# Editing an antibody Fv against a bacterial surface antigen domain

The antibody Fv covered a patch of strands, loops and a short helical stretch on a bacterial surface antigen (D15) domain-containing protein from Burkholderiaceae. This surface mixed prolines, threonines and a histidine with several charged side chains.

Target: MYAARGFTWIPLTHTLILGLRLDTKFSTGDIPFYAQPYVDLRGVQKGRYQDRNALAAEAELRWDVTPRWSLLGFSGVGKAYGRLQSFSQAQNVQSVGAGFRYLIARKLGVSIGIDVAHSKDQNAFYIQVGSAWR

Starting design: VH: EVQLVESGGGLVKPGGSLKLSCAASGFEDDDRWESWVRQTPEKRLEWVAMINVNGDFKYYPDSVKGRFTISRDNAKNTLYLQMSSLRSEDTAMYYCARSTRAFSFEYWGQGTLVTVSS VL: DIQMTQSPASQSASLGESVTITCLASQTIFLSLAWYQQKPGKSPQLLIYAASELDDGVPSRFSGSGSGTKFSFKISSLQAEDFVSYYCQQSWGTPVTFGGGTKLEIK

In silico complex, binder last:
């Protein structure tokens, strides 16, 4: 199984931060169904879109409203393909969501918050410590 | 303890140049902004530059844009302000400061005086 | 640029009294306002952020209020060490800008 995952945070202004994530997983040979790559996006049930290979890309915009409060918006796309469906045949998976963060330890950068997310006919919420990507 | 110590101030003639330094100690690596803030003889406070910790985003107000350059040496944990084409209205106490998210300045140095006069 | 109009420029008061300092923003800054204290010969020190939130270690006699364009800073039961200068600062927009300051003097 081969995996590559990366993300970066890009300040757009003194209070707006853009995050970009790319997550790729590829598998070879026979692997158990519970080890197959799946599309990993907020608002998408884990394992719902799984195949030999899985890709996900996500963008997040953080708005630092006060020294402690931040608001988030995020959107992502993904595909699982390779054995069951070809890349062109596989369903495009889309998710969108919003959330907030509160710095509980302002000087240490420790935050808590909630994300809510939607994809196709699914809704989810998440209690987060820090970024969803870490 | 977090400490910021400025240096490099002095007397300079109009049109001259000067480079200020701010040595930081007791700081941990995090996602914060560093700034230069000046206080004029009339006691007015003016923000004059900011830089993120990675050094790849810099911002200046129009009053100093093109004349001042903020930079950072991460190996020395030192912030710089290169000032050029100095004018008498640039006379001030120059502070380095570290800001929170949403830019409340929670740490300040003690300042270095810059005097621009003939 | 967002202009911050701070008043009064100076204020006299006695020990134990209360004083209020006002900042007006030239446009809405929502809650993006901080208050600083500056003792003679020293750098400014943060007292209040987000219009009303006391920074760590700040005595409870200091308070802030307001939103949008009008903000107030109040010191209750003035102590001798409080007779110094105070500044407001907005961070909603760039450039970050400060009020003109208020010097508080003992009668």
């Amino acid at each position: 199984m081969y995996a590559a995952r990366g993300f970066t945070w890009i300040p757009l202004t003194h209070t707006l931060i853009l995050g970009l994530r790319l997550d790729t997983k590829f598998s070879t040979g026979d692997i158990p169904f519970y080890a197959q790559p799946y599309v990993d996006l907020r608002g998408v049930q884990k394992g719902r879109y799984q195949d030999r290979n899985a890709l996900a890309a996500e963008a997040e915009l953080r708005w630092d409203v006060t020294p402690r409060w931040s608001l988030l918006g995020f959107s992502g796309v993904g595909k699982a393909y390779g054995r069951l469906q070809s890349f062109s045949q596989a369903q495009n998976v889309q998710s969108v969501g919003a959330g907030f963060r509160y710095l509980i330890a302002r000087k240490l950068g420790v935050s808590i918050g909630i994300d809510v997310a939607h994809s196709k006919d699914q809704n989810a919420f998440y209690i987060q410590v820090g970024s969803a990507w870490r | 303890e977090v400490q910021l110590v400025e240096s490099g101030g002095g007397l300079v003639k109009p049109g001259g140049s000067l480079k200020l330094s701010c040595a930081a100690s007791g700081f941990e690596d995090d996602d914060r902004w560093e700034s230069w803030v000046r206080q004029t003889p009339e006691k007015r406070l003016e923000w004059v530059a900011m830089i993120n910790v990675n050094g790849d985003f810099k911002y200046y107000p129009d009053s100093v844009k093109g004349r001042f350059t903020i930079s950072r040496d991460n190996a020395k944990n030192t912030l710089y302000l290169q000032m050029s084409s100095l004018r008498s209205e640039d006379t001030a106490m120059y502070y380095c400061a570290r800001s929170t998210r949403a830019f409340s300045f929670e740490y300040w140095g003690q300042g270095t005086l810059v005097t621009v006069s003939s | 640029d967002i202009q911050m109009t701070q008043s009064p420029a100076s204020q006299s008061a006695s020990l134990g009294e209360s004083v209020t300092i006002t900042c007006l923003a030239s446009q809405t800054i929502f809650l993006s306002l901080a208050w600083y204290q500056q003792k003679p010969g020293k750098s400014p020190q943060l007292l209040i952020y987000a219009a009303s939130e006391l920074d760590d270690g700040v005595p409870s006699r200091f308070s802030g209020s307001g939103s949008g364009t009008k903000f107030s800073f109040k010191i209750s039961s003035l102590q001798a060490e409080d007779f110094v200068s105070y500044y407001c600062q907005q961070s909603w927009g760039t450039p970050v800008t400060f009020g003109g300051g208020t010097k508080l003097e003992i009668k």

All structures and effects on binding came from computation, and none was measured. Residues were numbered sequentially along each chain. Each mutant was compared with the reference, the best design so far, which was initially the starting design.

## VH F to W at position 103 and S to D at position 104

Predicted affinity decreased, and the edits were dropped. In the reference, VH F103 in CDR-H3 lay against target H14, while VH S104 grazed target P67. The mutant could not be placed reliably, so neither the larger ring nor the added charge could be singled out.

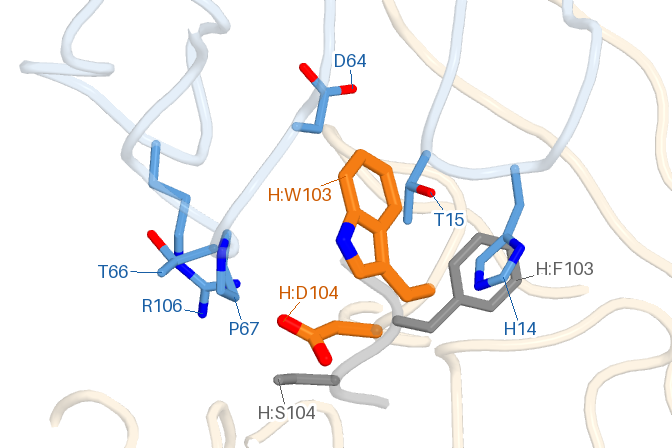
VH F to W at position 103 and S to D at position 104 near target H14 and P67, with old side chains gray, new ones orange and target residues blue. Throughout, dashed lines are the polar contacts of just the one model drawn; the text follows the consensus of the predictions, so the two can differ.

## VH F to D at position 57 and T to Y at position 100

This mutant was predicted to bind far worse. VH F57 had rested on target P11, and VH T100 had skimmed target P67 and R106. Aspartate is a poor substitute for a ring stacked on proline, but no dependable structure emerged to support that explanation.

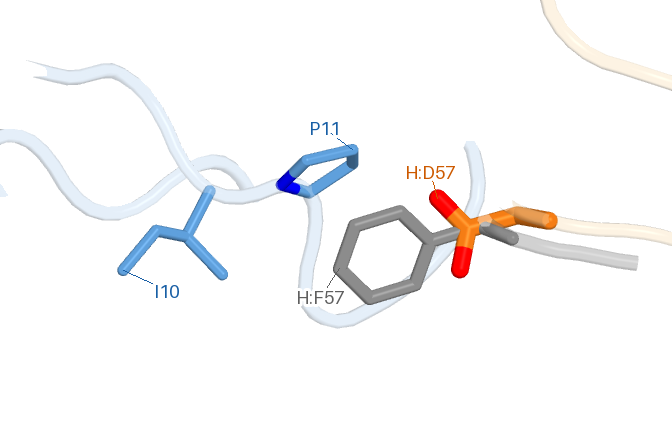
VH F to D at position 57, with target I10 and P11.

## VH R to G at position 101 and VL D to E at position 55

The modelled interaction got much weaker. VH R101 had contacted target L103 and formed a salt bridge with target D64, despite the like charge of target R62 nearby. VL D55 had paired with target R106. Glycine removed one side chain and glutamate lengthened the other, leaving the binding geometry uncertain.

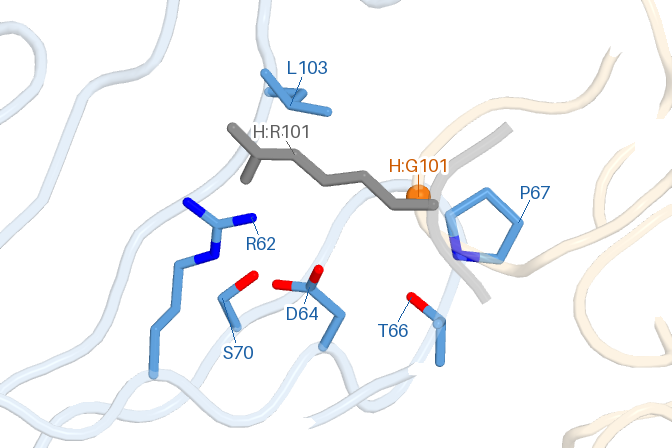
VH R to G at position 101, overlaid on the reference pose, with target R62, D64 and L103.

## VH R to I at position 101 and E to D at position 106

Predicted affinity was far lower. VH E106 had formed salt bridges with target R106 and K107. Aspartate may have been too short to reach them, and isoleucine could not pair with target D64, although the new contacts were unresolved.

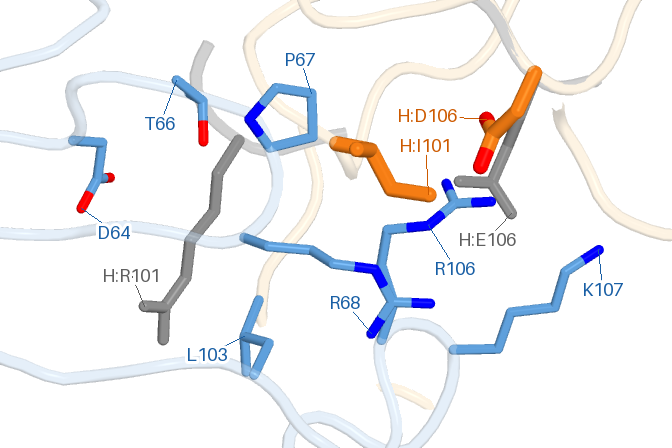
VH R to I at position 101 and E to D at position 106, overlaid on the reference pose, with target D64, R106 and K107.

## VH E to Y at position 28 and VL D to Q at position 55

These edits were computed to be strongly unfavorable. VH E28 had only brushed target L108, whereas VL D55 had held a salt bridge to target R106. Removing negative charge near this basic helix was a plausible cause, but the mutant had no trustworthy placement.

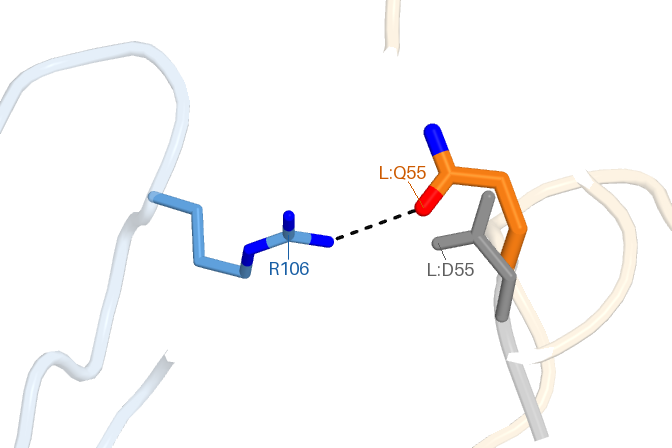
VL D to Q at position 55, with target R106.

## VH A to Y at position 102 and VL D to W at position 55

Predicted affinity decreased sharply. The small VH A102 had sat against target T66 and P67. Tyrosine may have crowded that loop, while tryptophan removed an acidic partner of target R106. Where either ring would settle remained unclear.

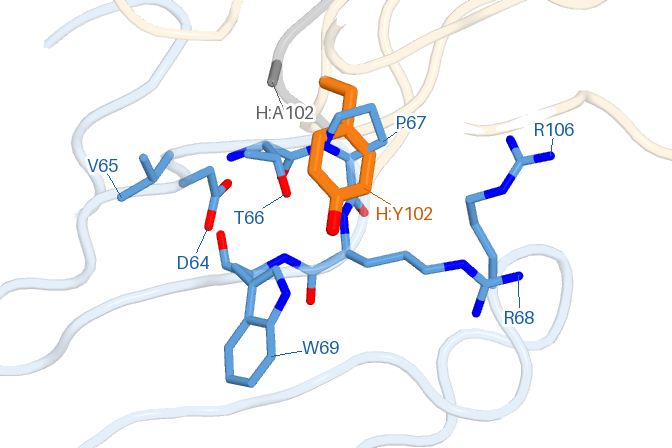
VH A to Y at position 102, overlaid on the reference pose, with target T66 and P67.

## VL D to A at position 55 and S to M at position 91

Much worse binding was predicted. VL S91 had made a backbone hydrogen bond with target H14, and the mutant's structure was too uncertain to show whether methionine preserved it. Alanine could not replace the salt bridge to target R106.

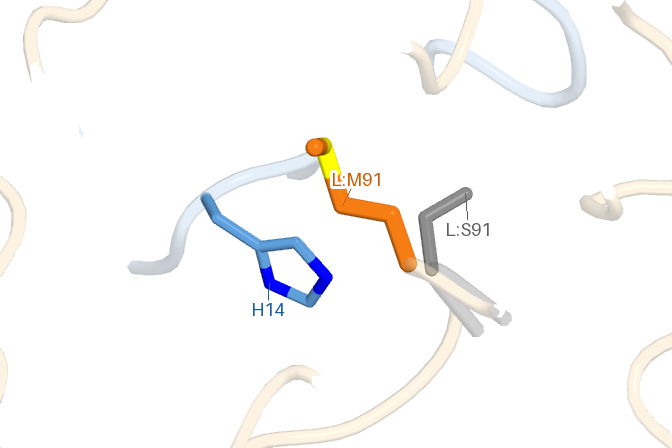
VL S to M at position 91, overlaid on the reference pose, with target H14.

## VH Y to N at position 107 and VL G to D at position 93

The modelled interaction became far weaker. VH Y107 had hydrogen-bonded to target K107, and VL G93 had lightly touched target H14. Shorter reach at the first site or lost backbone freedom at the second might have mattered, but no reliable complex was obtained.

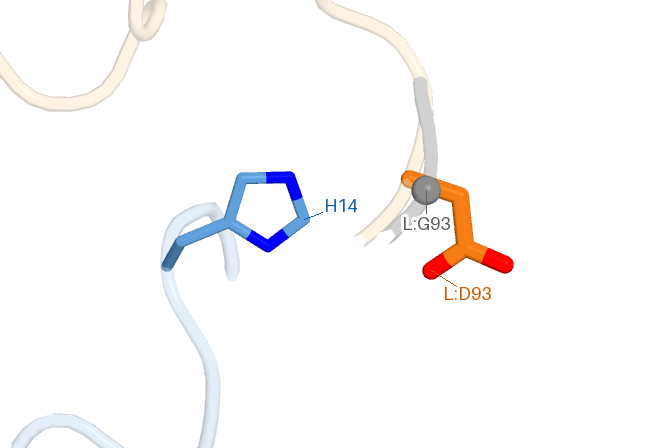
VL G to D at position 93, overlaid on the reference pose, with target H14.

## VH R to T at position 101 and VL Y to N at position 49

This pair was computed to be highly unfavorable. The framework residue VL Y49 had leaned on target P67 and R68 and hydrogen-bonded to the latter. Both replacements were smaller and may have left this region poorly covered, though their contacts could not be established.

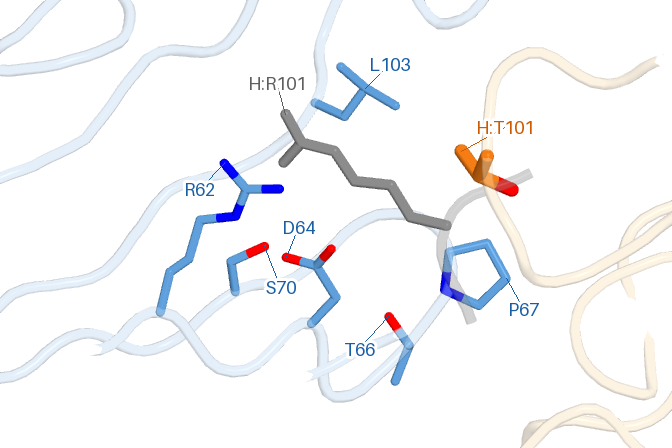
VH R to T at position 101, with target R62, D64 and L103.

## VH R to F at position 101 and E to D at position 106

Predicted affinity was much lower, so the starting design remained the reference. Phenylalanine offered bulk but no charge for target D64, and the acid facing target R106 and K107 was again shortened. No convincing binding mode was found.

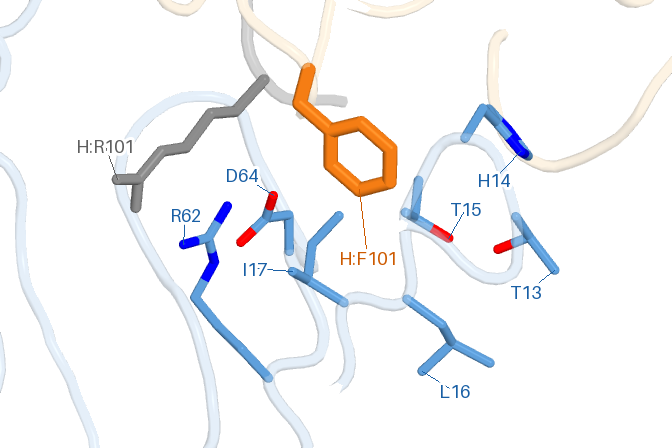
VH R to F at position 101, overlaid on the reference pose, with target H14, R62 and D64.

## VL S to W at position 32 and Y to W at position 49

Predicted affinity increased, and this mutant became the reference. VL S32 had scarcely reached target V65. VL W32 spread across target T15 and D64 through P67, and hydrogen-bonded to the V65 backbone. VL W49 lost tyrosine's hydrogen bond but still lay against target P67 and R68, and also reached L103 and R106.

Elsewhere, VH T100 and E106 gained packing against target R106, as did VL L31 against target T66. VH M50 lost its packing with target H14, and VH R101 lost its packing and salt bridge with target D64. Broader coverage by the two indole rings probably outweighed these losses, although their separate shares were unknown.

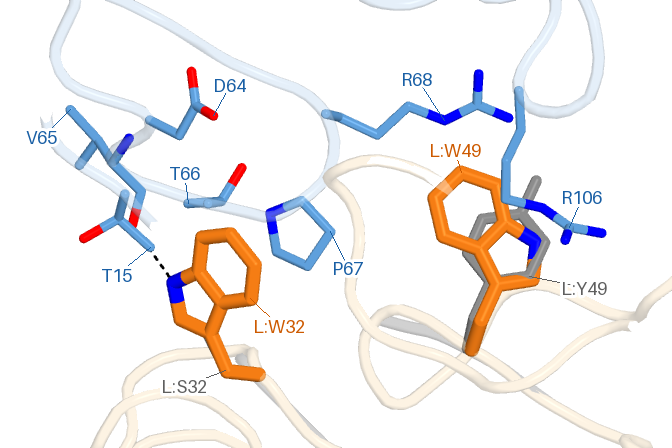
VL S to W at position 32 and Y to W at position 49, with the old binder overlaid on the new pose, beside target T15, D64 through R68, and R106.

## VL F to N at position 30 and V to F at position 96

The modelled interaction got stronger, and both edits entered the reference. Neither original residue had touched the target consistently. VL F96 now pressed against target H14, VL N30 grazed target V65 and T66, and VH R32 gained a hydrogen bond to the backbone of target K107. Aromatic packing on the histidine was a plausible contributor, but neither edit was tested alone.

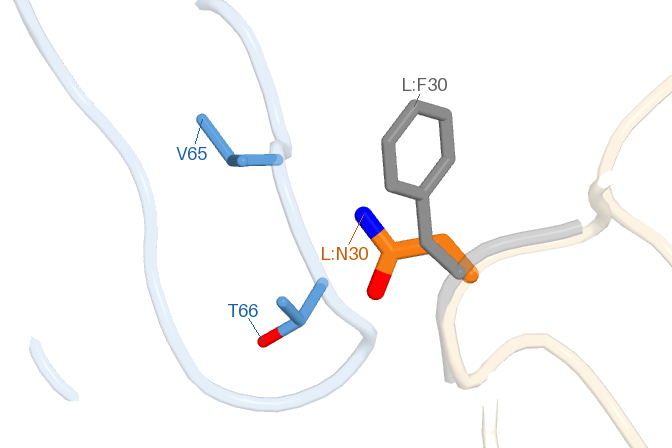
VL F to N at position 30, with target V65 and T66.

## VL N to M at position 30 and W to N at position 32

This mutant was predicted to bind worse and was set aside. VL M30 only brushed target V65. Of tryptophan's contacts, VL N32 kept just target P67, losing the backbone hydrogen bond too. VH R101 stopped packing against target R62, recovered its packing and salt bridge with D64, and hydrogen-bonded to the P67 backbone. These gains apparently did not make up for the missing ring.

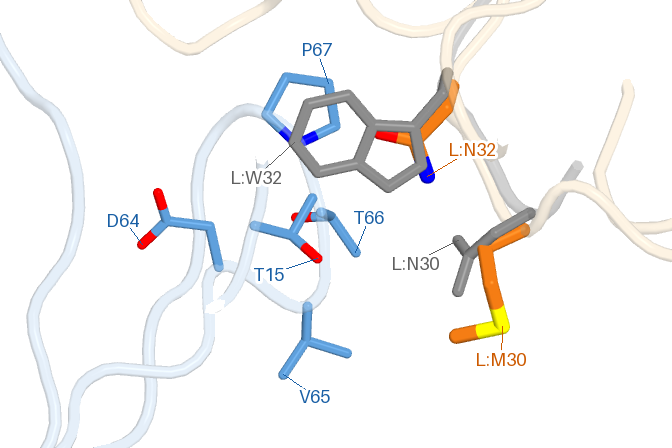
VL N to M at position 30 and W to N at position 32, with target T15 and D64 through P67.

## VH N to M at position 54 and F to S at position 103

Predicted affinity was lower, and the reference stood. VH M54 lost asparagine's faint contact with target W9. VH S103 gave up the packing on target H14 and merely skimmed target R106.

VH D31 gained a salt bridge with target R62, and VH T100 gained contacts with target R106 and K107. Meanwhile, VH R32 lost its hydrogen bond to target K107, and VH R101 its packing on target R62. Phenylalanine may have fitted beside the histidine better than either serine or tryptophan, though both were tried alongside other edits.

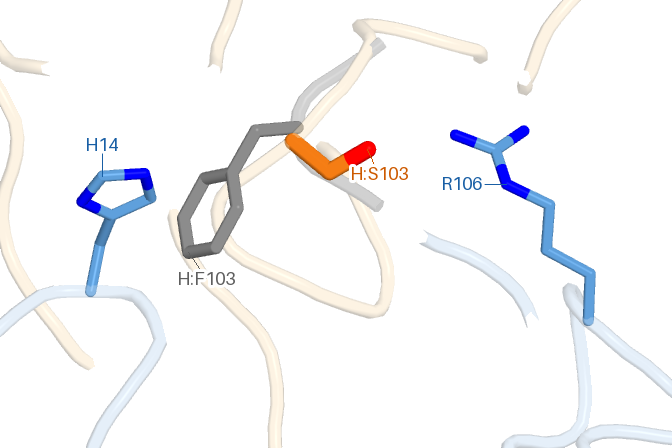
VH F to S at position 103, with target H14 and R106.

## The resulting design and the target's preferences

Best design overall: VH: EVQLVESGGGLVKPGGSLKLSCAASGFEDDDRWESWVRQTPEKRLEWVAMINVNGDFKYYPDSVKGRFTISRDNAKNTLYLQMSSLRSEDTAMYYCARSTRAFSFEYWGQGTLVTVSS VL: DIQMTQSPASQSASLGESVTITCLASQTINLWLAWYQQKPGKSPQLLIWAASELDDGVPSRFSGSGSGTKFSFKISSLQAEDFVSYYCQQSWGTPFTFGGGTKLEIK

This design was predicted to bind far better than the start, with a confidently modelled interface. It carried four VL edits: F to N at position 30, S to W at position 32, Y to W at position 49 and V to F at position 96.

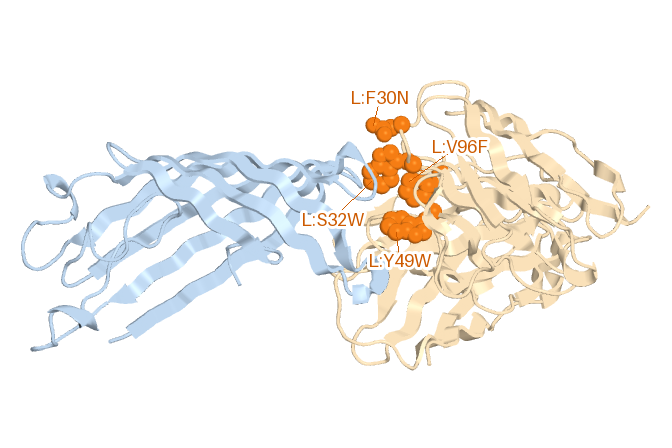
The whole final complex, with the target pale blue, the binder pale orange and side chains differing from the start as orange spheres.

The predictions favored broad aromatic side chains at VL positions 32 and 49, covering target D64 through R68. They also favored designs with rings beside target H14 (VH F103 and VL F96) and target P11 (VH W33 and F57). Acidic residues complemented the basic surface: VH E106 and VL D55 and D56 faced the helix bearing target R106 and K107, while VL E53 paired with target R68.

Edits to avoid, on these predictions, included exchanging interface rings for small polar residues, enlarging VH A102, shortening VH E106 and replacing VL D55, even with glutamate. Every mutant replacing VH R101 also fared poorly, although its salt bridge was absent from the best design. Because all edits came in pairs, each preference at a single position remained an inference.